Target, the galactitol-specific EIIA component of a Pasteurellaceae PTS system (Gat family): MVSEILIKTGISFENYSEALNHIADELIAKGFVKESYRDAVFAREANFPTGIQLEEHSVAIPHCEAEHSIKPAIYFIRPDKTLVVNRADDDGTVDAEILMALVVTNPQQQLRLLRTLFGKLQDNSFVTQLLSIQESDLSEFLKQHFEI

Starting binder, a 75-residue minibinder: SRKKRRLKKAVDKLEKKVKKGEEFTKEELKEVGKAYMDVFGIKLSGKRAVIFAKFMPGTFKNKEELIKYLYSQLN

Co-folded model of the target and the binder:
């Protein structure tokens, strides 16, 4: 269950590491995660990459162990430029158009969120909507599709 | 239900491997992932099931906790 949806569009990053640092900065500053989140999300991504190639688009879903979380959230980012992210399913990369940082407080919540997310992401029209909906409407759209 | 029986069969295989100290295969994880999602009414395509299968075991502290969680979904 996610209690907060955070949104950022129109932001550019030089690379995925810069994006992950931005995510950590925002989540730490806003009290969603502990200081330990930064090193944990980098370590998790290195060991278990989260880049996903979908039917027509690619996304990344950075996350780490629930012990680093304070309260649940999704941080949705639609960057101006794609980011090269290592693939979850092989050794290659994807050009991620969307980042969805998942902040969960226990494993059951994480699996429920992944379950919903994978169901939604395999629908290309849903992904196209995420890419086209204006920033001011994204929070409400995401809340309608993910339980709080 | 038929979906829960499918899940139980898949989890039973994983539990046997945990008891023997064996690793899970990609096909075993794919089957458990598909069976799990079917219980919740979500039909994953083959490519999506492979990807989901890589995320599912890493969610839990260890294999025993994964198995315990999966069995809890059969009630």
């Amino acid at each position: 269950m996610v209690s907060e949806i955070l949104i950022k569009t129109g932001i550019s990053f030089e690379n995925y590491s810069e994006a992950l640092n931005h995510i950590a900065d925002e989540l730490i500053a806003k009290g969603f995660v502990k200081e330990s989140y930064r090193d944990a999300v980098f370590a998790r991504e290195a060991n278990f990459p989260t880049g996903i190639q979908l039917e027509e688009h690619s996304v990344a879903i950075p996350h780490c162990e629930a012990e680093h979380s304070i309260k649940p959230a999704i941080y949705f980012i639609r960057p101006d430029k794609t980011l090269v992210v290592n693939r979850a399913d092989d050794d290659g990369t994807v050009d991620a158009e969307i980042l969805m940082a998942l902040v969960v407080t226990n494993p059951q919540q994480q699996l429920r969120l992944l379950r919903t997310l994978f169901g939604k992401l395999q629908d290309n029209s849903f992904v196209t909507q995420l890419l086209s909906i204006q920033e001011s409407d994204l929070s409400e759209f995401l809340k309608q599709h993910f339980e709080i | 239900s038929r979906k829960k029986r499918r899940l139980k069969k898949a989890v039973d295989k994983l539990e046997k491997k945990v008891k023997k100290g064996e690793e899970f295969t990609k096909e075993e994880l794919k089957e458990v992932g598909k069976a799990y999602m079917d219980v919740f009414g979500i039909k994953l395509s083959g490519k999506r099931a492979v990807i989901f299968a890589k995320f599912m075991p890493g969610t839990f502290k260890n294999k025993e906790e994964l198995i315990k969680y999966l069995y809890s979904q059969l009630n």

The target's site combined a helical stretch, bearing L111, L114, R115, F118 and Q122, with nearby loops carrying T50, H63, A88 and D89. The binder met it mainly with helices 2 and 3 and the loop between them. All structures and binding outcomes here were computed, not measured. Each variant was built on, and compared with, the best design so far, called the incumbent.

With M37E, the binder's predicted affinity fell sharply. M37, in helix 2, had packed against the target's R115, and the variant had no reliable pose. Glutamate might seem a natural partner for arginine, but an arginine also offers a long carbon chain and a flat face, which methionine may have suited better.

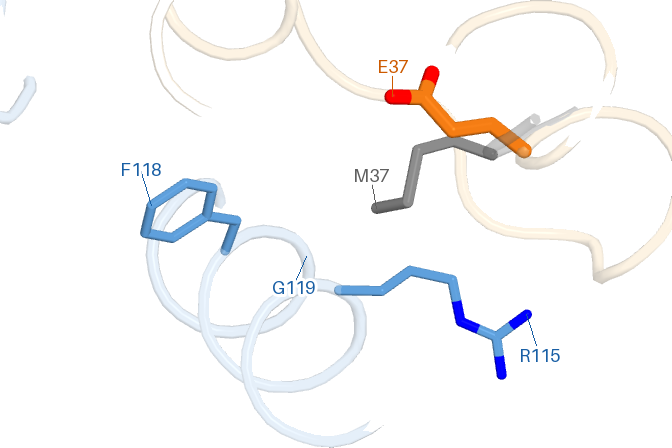
M37E near the target's R115, F118 and G119, with the old side chain gray, the new one orange and target residues blue. Dashes in these pictures mark polar contacts in a single prediction; the text follows the consensus of the predictions, so the two can differ.

The modelled consequence of Y36Q was a large loss in complex formation. Y36, also in helix 2, had lain against the target's L111 and R115 and hydrogen-bonded to the arginine. The variant could not be placed with confidence. Glutamine can form hydrogen bonds too, so the missing ring was a likely cause.

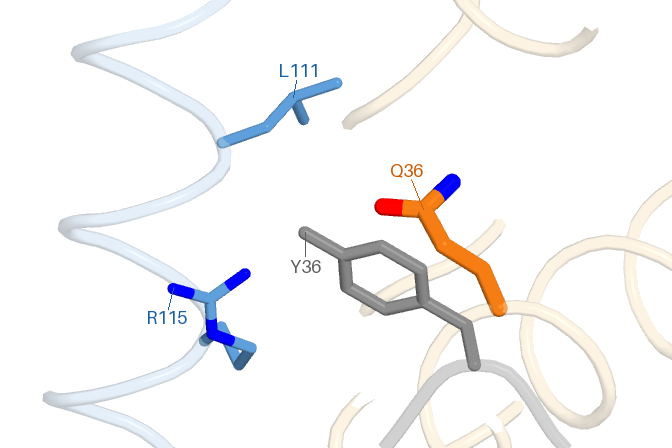
Y36Q with the target's L111 and R115.

Under F55Y, the predicted interface became neither stronger nor weaker. F55, in helix 3, had nestled among the target's T50, I52, I61, H63, A88 and F118. Tyrosine added a hydrogen bond to the backbone of target P49 but gave up I52, I61 and A88. Polar gain and packing loss may have cancelled, and the incumbent stayed.

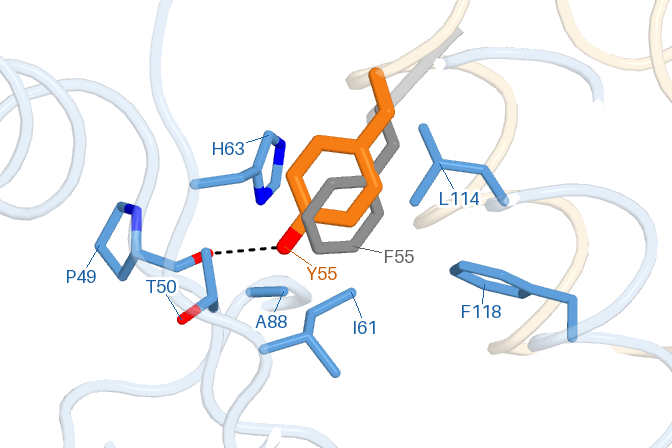
F55Y among the target's P49, T50, I61, H63, A88, L114 and F118.

Together, A53I and G58Q rendered the binder less potent in the prediction. Both lay in helix 3, where position 53 had no steady target contact before or after. Q58 made a backbone hydrogen bond to the target's R44, which glycine had only grazed, and rested on target F48. Elsewhere, contacts shifted, with binder M37 leaving R115 and F55 leaving I52. Neither mutation could be blamed individually.

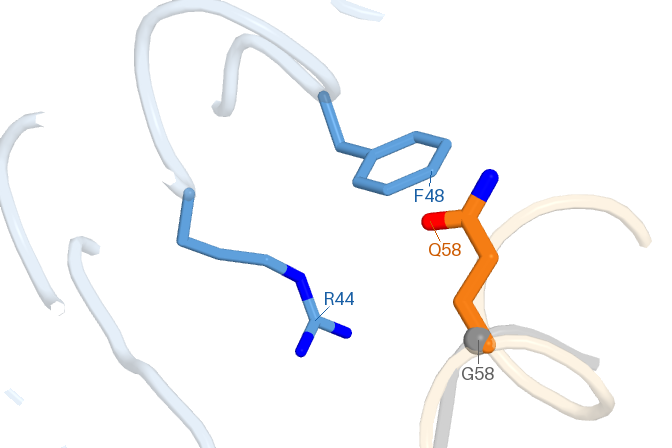
G58Q beside the target's R44 and F48.

After Y36Q and F40D, the binder was expected to hold the target far more loosely than the incumbent did. Both helix 2 rings had lain against target R115, and without them no dependable pose emerged. Y36Q alone had already done as much, so this said little about aspartate at 40.

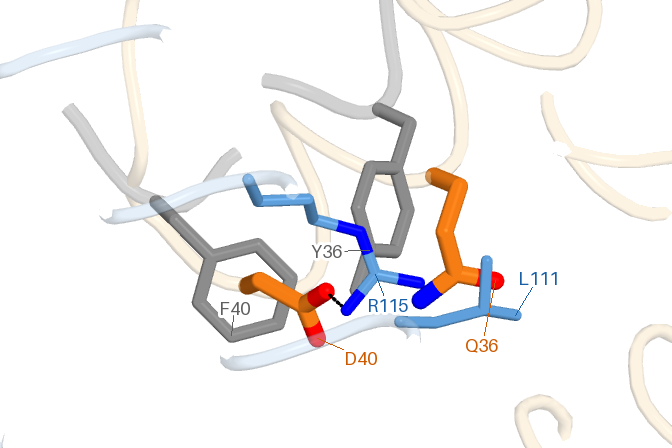
Y36Q and F40D with the target's L111 and R115.

With I42M and F55L, computed affinity dropped steeply. In the binder's loop, M42 touched target R115 just as isoleucine had. L55, however, kept only F118 from the pocket that phenylalanine had filled. The shorter, branched leucine plausibly lacked the reach, although neither mutation was tested alone.

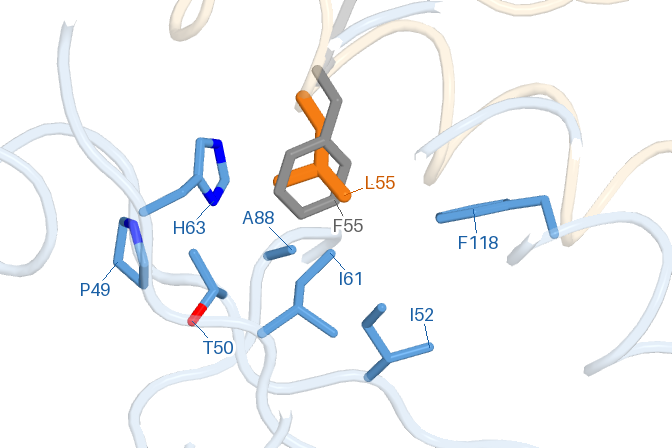
F55L among the target's P49, T50, I52, I61, H63, A88 and F118.

For K47R, the predicted result was a gain in complex formation. K47, in helix 3, had made no steady target contact, whereas arginine packed against the target's D89 and formed a salt bridge with it. Its broad guanidinium group suits a carboxylate, and this pairing apparently outweighed the like charge of nearby target R87. Binder I51 also gained contact with A88, while F55 lost I52 and H63. This variant became the incumbent.

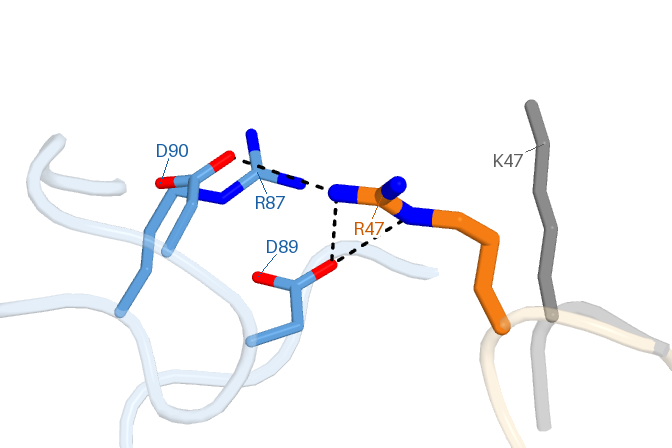
K47R near the target's R87, D89 and D90.

Under Y36I and F52L, the modelled interface became much weaker. Y36 had covered the target's L111 and R115, and F52, in helix 3, had sat against L111, L114 and F118. No trustworthy pose remained. Both replacements were hydrophobic, suggesting that size or shape mattered at one or both positions.

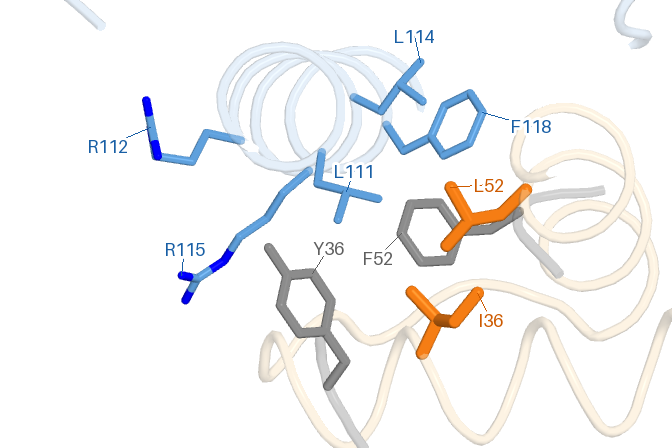
Y36I and F52L with the target's L111, R112, L114, R115 and F118.

F40V left the binder far less potent, by prediction. The ring of F40 had rested on target R115, and with valine the complex had no convincing arrangement. An aromatic face can stack against a guanidinium group, which a small branched side chain cannot reproduce.

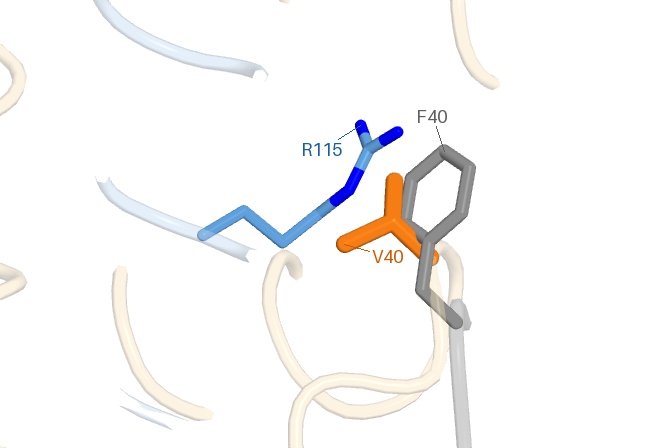
F40V beside the target's R115, with the variant laid onto the earlier design's pose.

After R48Q, the binder was predicted to grip the target more tightly than the incumbent did. In the incumbent, R48 of helix 3 had merely leaned on target Q122. Glutamine kept that contact, packed on target F118, and hydrogen-bonded to both Q122 and the F118 backbone. A shorter amide, able to donate and accept, seemed the better fit. Binder F55 also regained H63. The new incumbent carried K47R and R48Q.

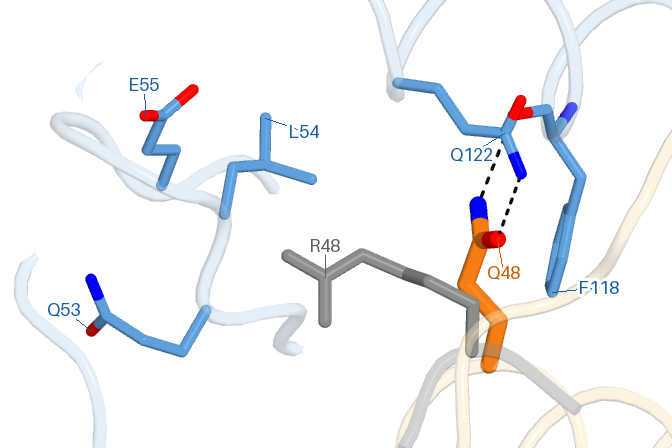
R48Q near the target's Q53, L54, E55, F118 and Q122.

With M37L and F52Y, expected affinity fell a long way. L37 still touched target R115. Y52 kept the target's L111 and F118, added L114 and R115, and hydrogen-bonded to the L111 backbone. These contacts did not explain the loss. A crowded hydroxyl or a less adaptable leucine could each have contributed.

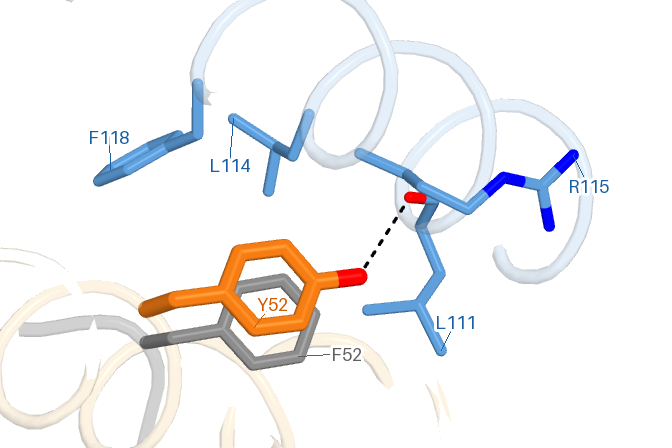
F52Y among the target's L111, L114, R115 and F118.

F40Q brought a large computed loss in complex formation. Glutamine stayed against target R115 and even hydrogen-bonded to it, while binder F52 gained contact with the same arginine. A polar bond was apparently no substitute for the ring.

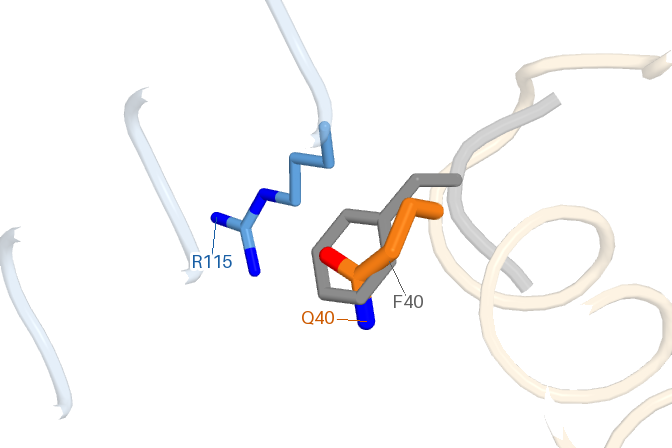
F40Q beside the target's R115.

Under F40L, the predicted interface weakened greatly. Leucine also remained on target R115, again joined by binder F52. Since valine, glutamine and leucine had all fared badly, the likeliest requirement at 40 was a broad aromatic face, beyond simple contact or hydrophobicity.

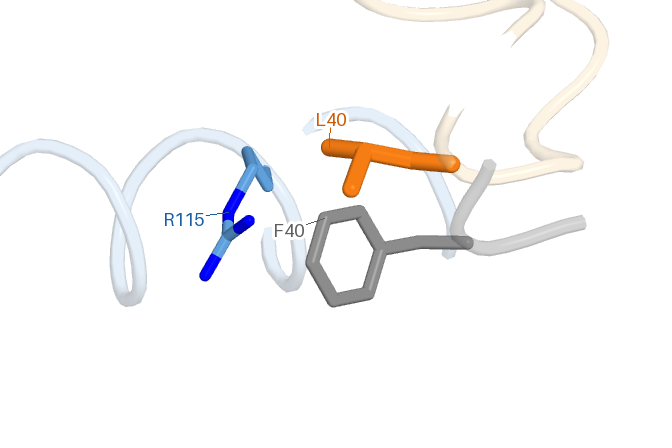
F40L beside the target's R115.

M37R made the binder much less potent in the model. The methionine's contact with target R115 gave way to an uncertain pose. Repulsion between arginines was possible, but glutamate had been very damaging too, so a need for uncharged packing better fitted both results.

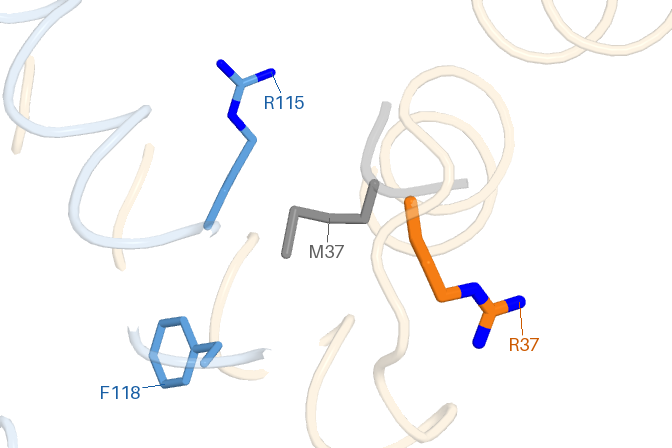
M37R near the target's R115 and F118.

After F60L, the binder was expected to hold on about as tightly as the incumbent. F60, in the loop after helix 3, had touched the target's P107 and L111, while leucine made no lasting contact. Other contacts rearranged, including new backbone hydrogen bonds from binder K54 to R44 and from F55 to Q110. Either these compensated or the ring had contributed little. The incumbent was retained.

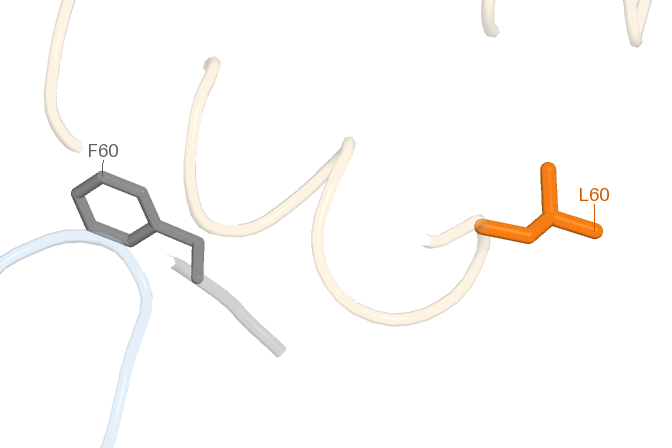
F60L, with the old binder laid onto the new pose and no target residue close enough to be drawn.

With F55M and G58N, predicted affinity rose. M55 kept the target's T50, I61, H63, L114 and F118, losing only A88. Long and flexible, methionine could apparently reach where leucine had not. N58 preserved the backbone hydrogen bond to target R44 that glycine made in the incumbent, and added packing on target F48. Q58 had made the same contacts in a poorer variant, so the credit could not be assigned to either mutation. Both were kept.

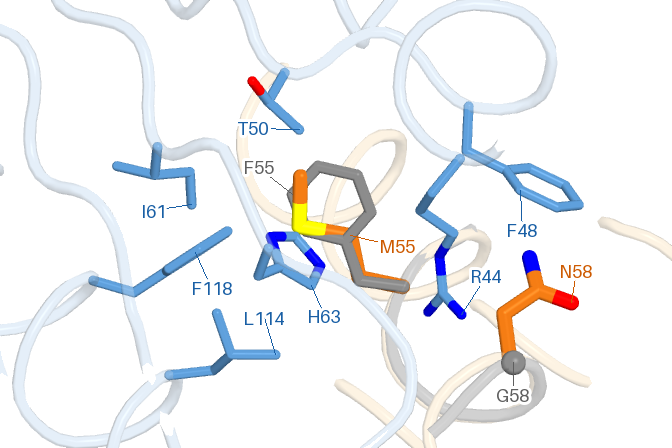
F55M and G58N with the target's R44, F48, T50, I61, H63, L114 and F118.

That variant was the best overall. It carried K47R, R48Q, F55M and G58N, had a confidently modelled interface, and was predicted to bind far better than the start.

Final binder: SRKKRRLKKAVDKLEKKVKKGEEFTKEELKEVGKAYMDVFGIKLSGRQAVIFAKMMPNTFKNKEELIKYLYSQLN

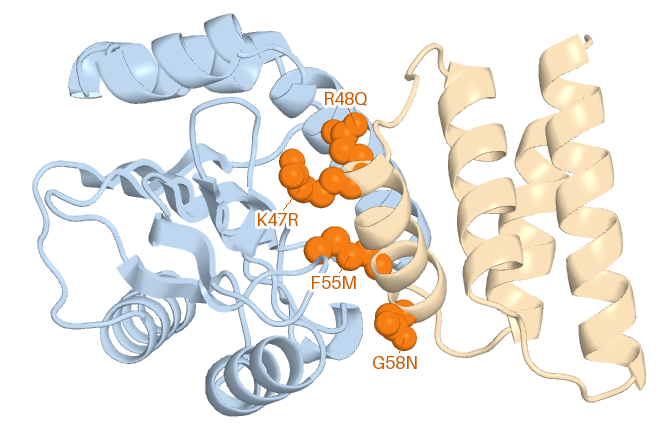
The whole final complex, with the target pale blue, the binder pale orange and the side chains that differ from the start as orange spheres.

The predictions favored, above all, a binder that covered the target's L111 and R115 with large, uncharged side chains: tyrosine at 36, methionine at 37 and phenylalanine at 40. They disfavored either charge at 37 and the smaller or polar replacements tried at 36 and 40. Phenylalanine at 52, against the target's L111 and F118, was also the safest choice, though it was only ever changed alongside another residue.

At binder position 55, they favored a side chain long enough to reach the pocket around the target's T50 and H63. Phenylalanine and tyrosine served about equally, methionine appeared in the best design together with asparagine at 58, and leucine was suspect. Binder position 60 tolerated the loss of its ring.

Around this core, the predictions favored well-matched polar residues: arginine at 47 for the target's D89, and glutamine at 48 for its Q122 and F118 backbone. What they counselled against was trading away the packing around R115 for a hoped-for salt bridge or hydrogen bond.